Biochemist: The target is a bacterial tartronate semialdehyde reductase: MTMKVGFIGLGIMGKPMSKNLLKAGYSLVVADRNPEAIADVIAAGAETASTAKAIAEQCDVIITMLPNSPHVKEVALGENGIIEGAKPGTVLIDMSSIAPLASREISEALKAKGIDMLDAPVSGGEPKAIDGTLSVMVGGDKAIFDKYYDLMKAMAGSVVHTGEIGAGNVTKLANQVIVALNIAAMSEALTLATKAGVNPDLVYQAIRVDWRAVPCWMPKRRW

The starting design is a 65-residue minibinder: MTAEELFELLKQMIRERIDELEFFLEELEEMSDDDDDDDSEEFELMKEIVERTIERLRRTLRLFQ

Predicted starting complex, target first:
């Protein structure tokens, strides 16, 4: 179908994500503060608008990929924000990594104006943003998730609904805890071996085999 | 890779994780003070888990001197 997709935030992740949507055949209207990022995405086939409000006036669904909760809140709810331009039935898909409570708060404010929201943060970093294989973890209404599954999948290797609004960012945070503790465990284990006079590279090589038999890994995924 | 290079990489990874988790912790605290119910049990548990994870990373980092 010929829906118009807004895409706000063309940083290191957002620019390649938006280009993957263009490659998939979506019509995009983009905004960012960096004119070089806008020009690059326009050259790939996008249109641009000057404010989030102007994007919301012409787009059925809007994706945000922004640095933090205050930026998402300002774009969604602030002056010239999505809330001022969107019609009832518009959907915000926030793919930023923000506090889960911020997602819930923003969603409640948007819902008062008939605007639905998904929180859909990603994992995989810039390389997977470029090749379109991000992992997307999504919170919000299941019917809205199903409606926009293909849109999110155009940027992703996997898209998984994990619960109600905020659950996407809860899942992201849970993953960050796991990654952090795995790095700590590896660091402490290799320190133990080194202090005992054993070459940590050989230790790593020896224990990698056992780690591959357990569904916990580290260096291969580069989360 | 040499052992020194490996441990410098691990230190870098730990610092990056600490910075990211501290950023989330600041956002959680800012939101609570502004508009939302401060008494949410989910909110306090999330903060506690993030704080524990940061402390563990800091303890690990101290092993490298």
């Amino acid at each position: 179908m010929t829906m118009k997709v807004g895409f706000i935030g063309l940083g290191i992740m957002g620019k390649p994500m938006s280009k993957n949507l263009l490659k998939a055949g979506y019509s995009l209207v983009v905004a960012d503060r960096n004119p070089e990022a806008i020009a690059d995405v326009i050259a790939a086939g996008a249109e641009t608008a000057s404010t989030a409000k102007a994007i919301a006036e012409q787009c059925d669904v809007i994706i945000t990929m922004l640095p933090n909760s205050p930026h998402v809140k300002e774009v969604a709810l602030g002056e010239n924000g999505i809330i001022e331009g969107a019609k009832p039935g518009t959907v915000l898909i926030d793919m930023s990594s923000i506090a889960p409570l911020a997602s819930r708060e923003i969603s409640e404010a948007l819902k008062a104006k008939g605007i639905d929201m998904l929180d859909a943060p990603v994992s995989g970093g810039e390389p997977k943003a470029i090749d379109g294989t991000l992992s997307v973890m999504v919170g919000g209404d299941k019917a809205i998730f199903d409606k926009y599954y293909d849109l999110m999948k155009a940027m992703a290797g996997s898209v998984v609904h994990t619960g109600e609004i905020g659950a996407g960012n809860v899942t992201k945070l849970a993953n960050q805890v796991i990654v952090a503790l795995n790095i700590a465990a590896m660091s402490e284990a290799l320190t133990l071996a080194t202090k005992a006079g054993v070459n940590p590279d050989l230790v790593y090589q020896a224990i990698r085999v056992d780690w591959r038999a357990v569904p916990c890994w580290m260096p291969k995924r580069r989360w | 890779m040499t052992a020194e290079e490996l441990f410098e990489l691990l230190k870098q990874m730990i610092r990056e994780r600490i910075d990211e988790l501290e950023f989330f912790l600041e956002e959680l605290e800012e939101m609570s003070d502004d508009d939302d119910d401060d008494d949410s049990e989910e909110f306090e548990l999330m903060k506690e888990i993030v704080e524990r994870t940061i402390e563990r990373l800091r303890r690990t980092l101290r092993l490298f001197q």

How does it sit?

Structural biologist: All structures and outcomes here are computed predictions, not measurements. Two helices lie against the target. On the first, Leu6, Phe7 and Leu10 cover the area around target Ser187 and Leu190, while Glu27 hydrogen-bonds to target Ser69. On the second, Glu42 and Arg56 form salt bridges with target Arg104 and Glu188, respectively.

Biochemist: What does tryptophan in place of the binder's Leu6 do to binding strength?

Structural biologist: Predicted strength increases. Leucine rests against target Leu190; tryptophan keeps that contact, reaches target Pro200, Asp201 and Tyr204, and hydrogen-bonds to Asp201. Its broad ring and NH donor probably suit this partly greasy, partly polar patch. This becomes the incumbent, the design that further changes build on.

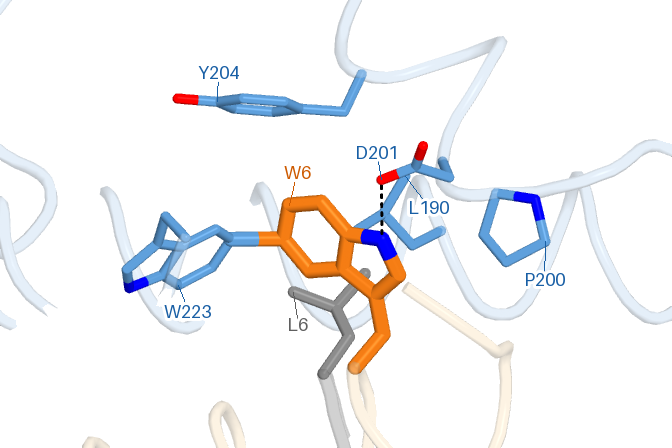
Tryptophan in place of Leu6 near target Leu190, Pro200, Asp201 and Tyr204, with the old side chain gray, the new orange and target residues blue. The close-ups each come from a single predicted structure, whose polar contacts are dashed; the text goes by what most predictions agree on, which may be fewer bonds.

Biochemist: How would lysine in place of Leu9, with tyrosine in place of Glu30, alter engagement?

Structural biologist: Modelled engagement is essentially unchanged, so the incumbent stays. Position 9 has no lasting contact either way. Tyrosine settles against target Ser69 and Pro70, where glutamate only grazed Pro70, without evident benefit.

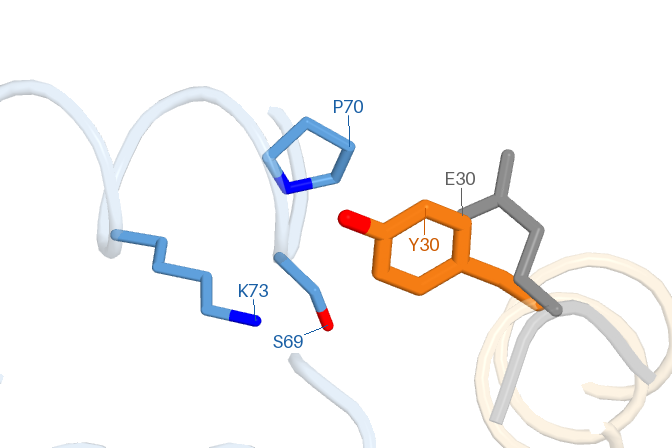
Tyrosine in place of Glu30, near target Ser69, Pro70 and Lys73.

Biochemist: Does valine in place of Phe64 make a stronger or weaker binder?

Structural biologist: Neither; it is predicted to bind equivalently and is not kept. Phenylalanine lies against target Ser187, whereas valine just brushes Ser187 and Thr191, so the ring seems dispensable.

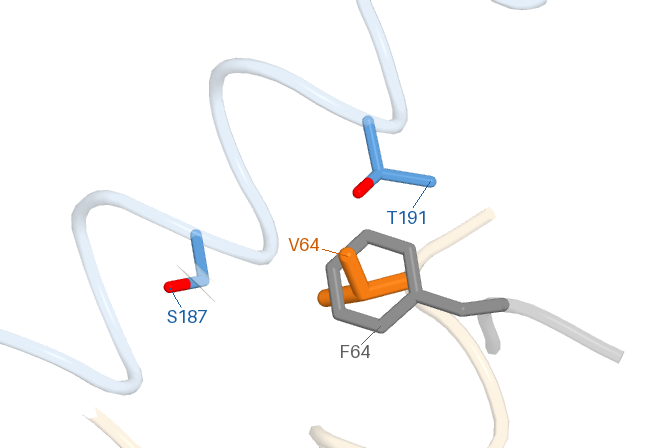
Valine in place of Phe64, near target Ser187 and Thr191.

Biochemist: What happens to affinity with aspartate in place of Glu30?

Structural biologist: Predicted affinity holds steady, and the incumbent stands. The shorter acid loses a glancing contact with target Pro70 that apparently matters little.

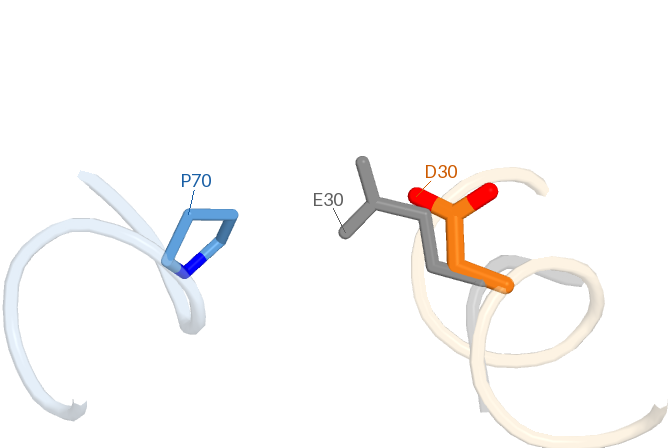
Aspartate in place of Glu30, near target Pro70.

Biochemist: How does threonine in place of Glu20 affect binding strength?

Structural biologist: Computed strength is about the same, so Glu20 stays. Threonine gives up the hydrogen bond to target Gln176, though new contacts elsewhere may compensate.

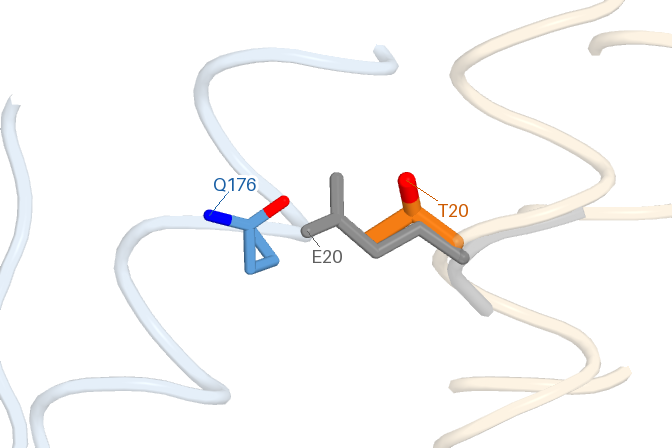
Threonine in place of Glu20, near target Gln176.

Biochemist: How would histidine in place of Leu10 shift engagement?

Structural biologist: It weakens predicted engagement and is dropped. Leucine sits against target Ser187; histidine hydrogen-bonds to it and touches target Met186, while binder Phe7 loses target Leu190. The new bond may not repay burying a polar ring among greasy neighbours.

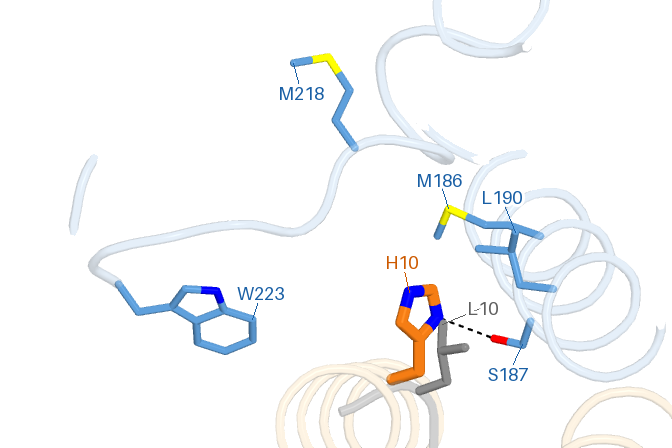
Histidine in place of Leu10, near target Met186, Ser187 and Leu190.

Biochemist: Take alanine in place of Glu30, isoleucine in place of Met31 and asparagine in place of Phe64. Stronger or weaker?

Structural biologist: Neither, by prediction, so none is kept. Alanine has no lasting contact, and isoleucine meets target Leu101 and Ala102 as methionine does. Asparagine trades ring packing for hydrogen bonds to target Ser187 and Thr191.

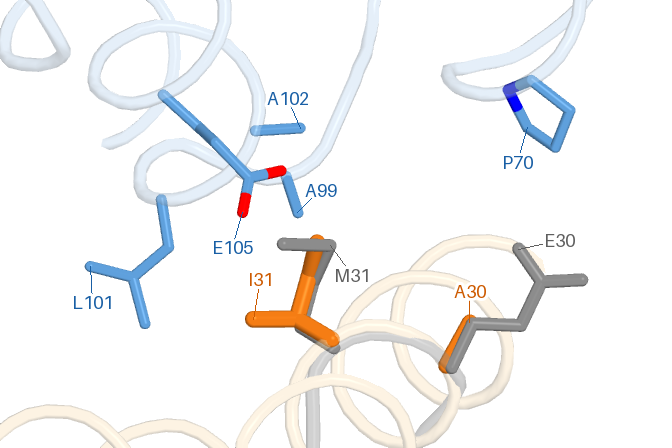
Isoleucine in place of Met31 and alanine in place of Glu30, near target Pro70, Leu101 and Ala102.

Biochemist: What becomes of affinity with prolines in place of Ala3 and Asp33, and valine in place of Phe64?

Structural biologist: Expected affinity holds level, and the incumbent remains. Position 3 still meets target Pro200, position 64 still meets target Ser187, and loop position 33 stays off the interface.

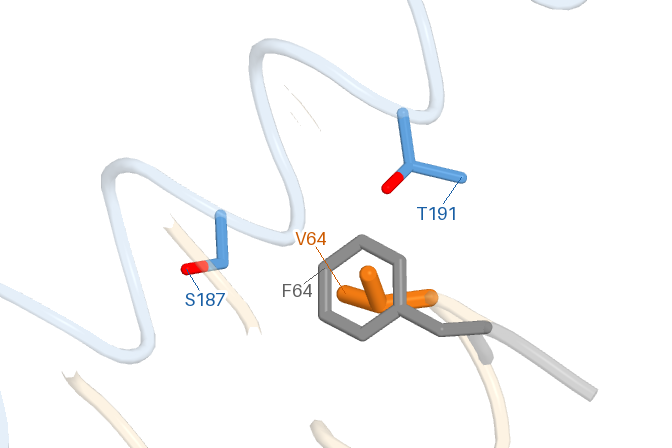
Valine in place of Phe64, beside target Ser187 and Thr191.

Biochemist: What is the impact of leucine in place of Phe24 and lysine in place of Glu27?

Structural biologist: Predicted binding strength decreases, and both are discarded. Phenylalanine spans target Ser97, Lys172 and Leu173; leucine reaches only Leu173. Lysine still touches target Asn68 but loses glutamate's hydrogen bonds to the side chain and backbone of target Ser69, plausibly because it cannot accept them. Either change could be responsible.

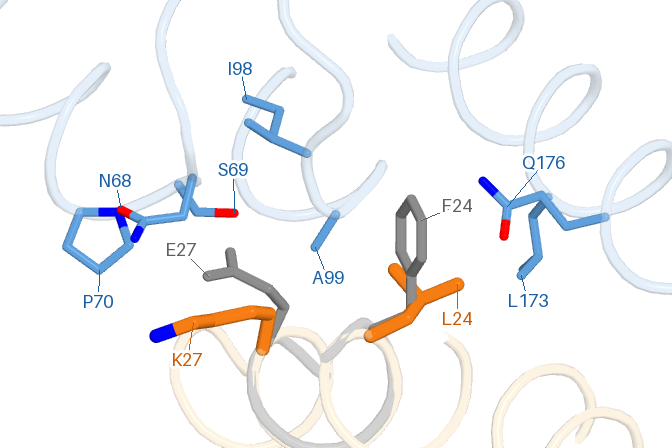
Lysine in place of Glu27 and leucine in place of Phe24, near target Asn68, Ser69 and Leu173.

Biochemist: Would glutamine in place of Met31 alter engagement?

Structural biologist: Modelled engagement stays much the same, and Met31 remains. Both side chains lie against target Leu101 and Ala102, so this spot appears to tolerate polarity.

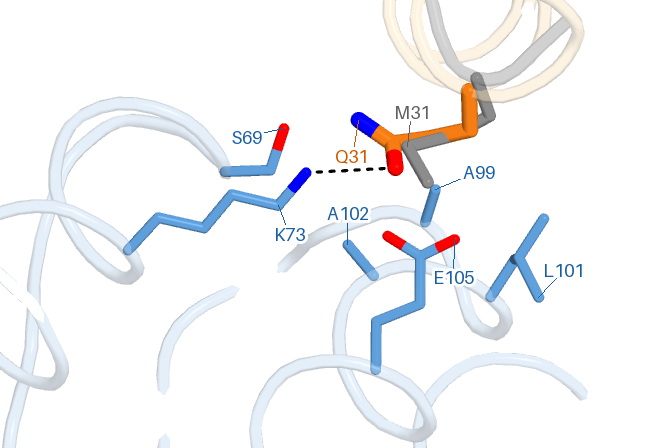
Glutamine in place of Met31, near target Leu101 and Ala102.

Biochemist: Is the binder stronger or weaker with alanine in place of Leu9, isoleucine in place of Phe24 and phenylalanine in place of Met31?

Structural biologist: It is predicted to be equivalent, so the incumbent stays. Position 9 remains out of contact, isoleucine keeps only target Leu173, and Phe31 exchanges target Leu101 for Ser69 while retaining Ala102. Losing the ring at 24 is tolerated here, which casts suspicion on the earlier Lys27, although compensation is possible.

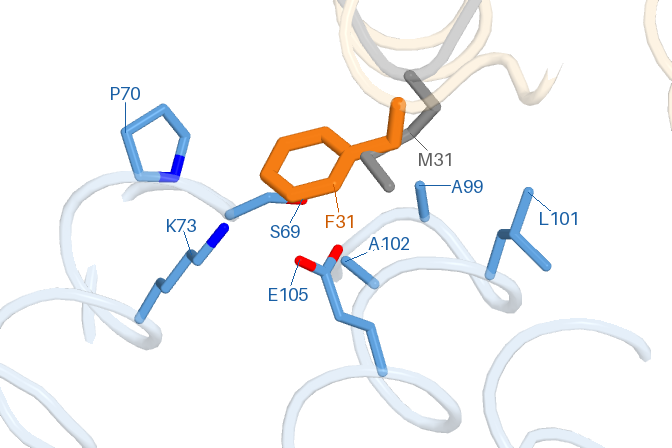
Phenylalanine in place of Met31, near target Ser69, Leu101 and Ala102.

Biochemist: Where does affinity go with glycine in place of Ala3, threonine in place of Leu21 and alanine in place of Glu30?

Structural biologist: Predicted affinity falls, and the set is dropped. Glycine loosens the contact with target Pro200. Leucine skims target Leu173, Gln176 and Ala180, threonine only Ala180. Ala30, again without contacts, was tolerated in an earlier round. Glycine and threonine may thin the packing or destabilize the helix, but neither is isolated.

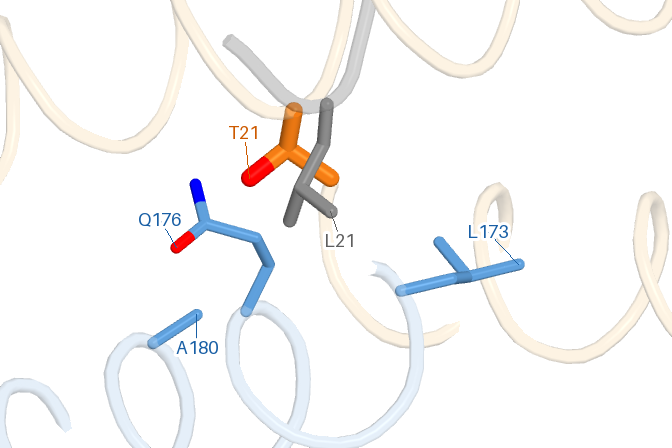
Threonine in place of Leu21, near target Leu173, Gln176 and Ala180.

Biochemist: What do proline in place of Asp33, glutamine in place of Met46 and valine in place of Phe64 do to binding strength?

Structural biologist: Computed strength increases, and all three enter the incumbent. Methionine only grazes target Pro100, whereas glutamine rests on target Leu173. Proline now brushes target Leu101, valine sits lightly by target Ser187, and binder Asp39 gains a salt bridge to target Arg104. Pro33 and Val64 appeared together in a neutral round, which suggests Gln46 matters without proving it.

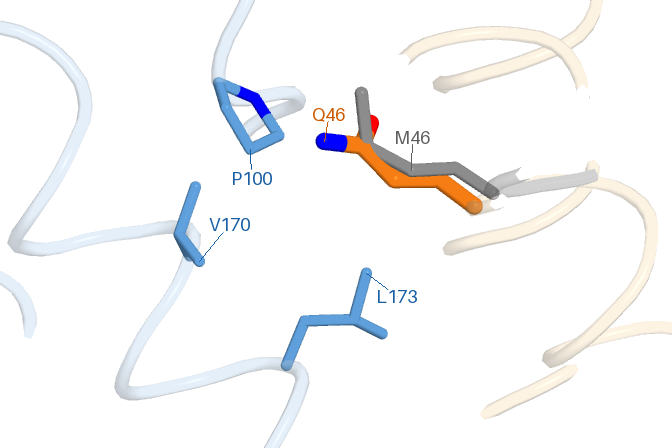
Glutamine in place of Met46, near target Pro100, Val170 and Leu173.

Biochemist: How would engagement respond to glutamine in place of Leu10, lysine in place of Glu42 and tyrosine in place of Arg56?

Structural biologist: Predicted engagement weakens sharply, so none survives. Lysine loses the salt bridge to target Arg104 and may repel it. Tyrosine keeps target Leu181 and adds Ala184, but replaces the Glu188 salt bridge with a hydrogen bond. Glutamine hydrogen-bonds to target Ser187 but loses Leu190, and binder Trp6 sheds some packing. The damage cannot be assigned to one change.

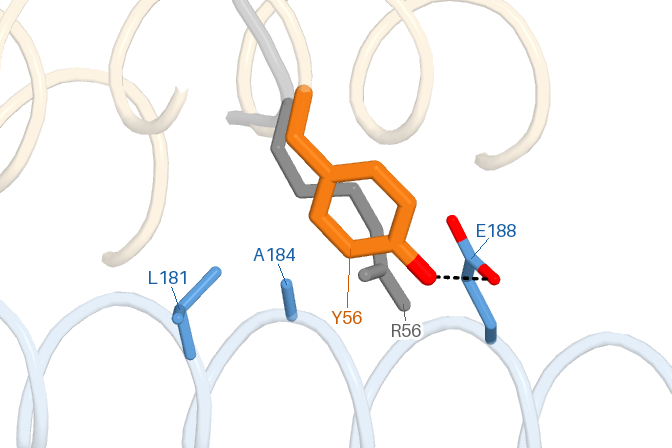
Tyrosine in place of Arg56, near target Leu181, Ala184 and Glu188.

Biochemist: Do glutamine in place of Arg17 and asparagine in place of Phe43 give a stronger or weaker binder?

Structural biologist: A stronger one, by prediction, and both are kept. Glutamine retains target Ala180 and Ile183 but loses Val179; position 43 has no lasting contact before or after. Elsewhere, binder Phe7 gains target Lys195, and binder Glu27 gains target Ile98 and Ala99. Removing a charge beside nonpolar residues might help, but the contacts do not clearly explain the gain.

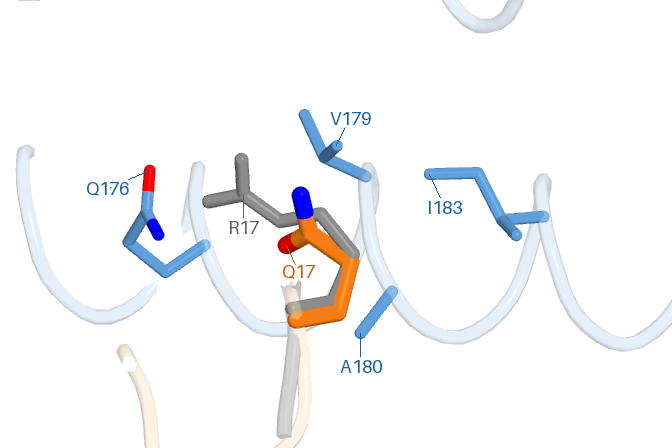
Glutamine in place of Arg17, near target Val179, Ala180 and Ile183.

Biochemist: Which design comes out best overall?

Structural biologist: This incumbent: MTAEEWFELLKQMIREQIDELEFFLEELEEMSPDDDDDDSEENELQKEIVERTIERLRRTLRLVQ

It carries Trp6, Gln17, Pro33, Asn43, Gln46 and Val64. It is predicted to bind far better than the start, with a confidently modelled interface.

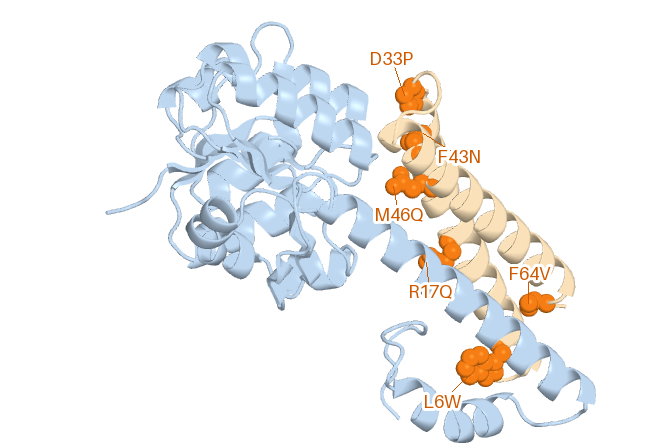
The final complex, with the target pale blue, the binder pale orange and side chains differing from the start as orange spheres.

Biochemist: So what does this target want from a binder?

Structural biologist: Most clearly, the predictions favor a large aromatic hydrogen-bond donor at binder position 6, against target Leu190, Pro200, Asp201 and Tyr204, and a nonpolar side chain at 10. Grouped changes suggest keeping Glu27 for target Ser69, Glu42 for target Arg104 and Arg56 for target Glu188, with neutral glutamines at 17 and 46. Binder positions 30, 31 and 64 tolerate variety. The predictions argue against polar residues at 10 and, less directly, against reversing the interface acids or putting glycine at 3 and threonine at 21.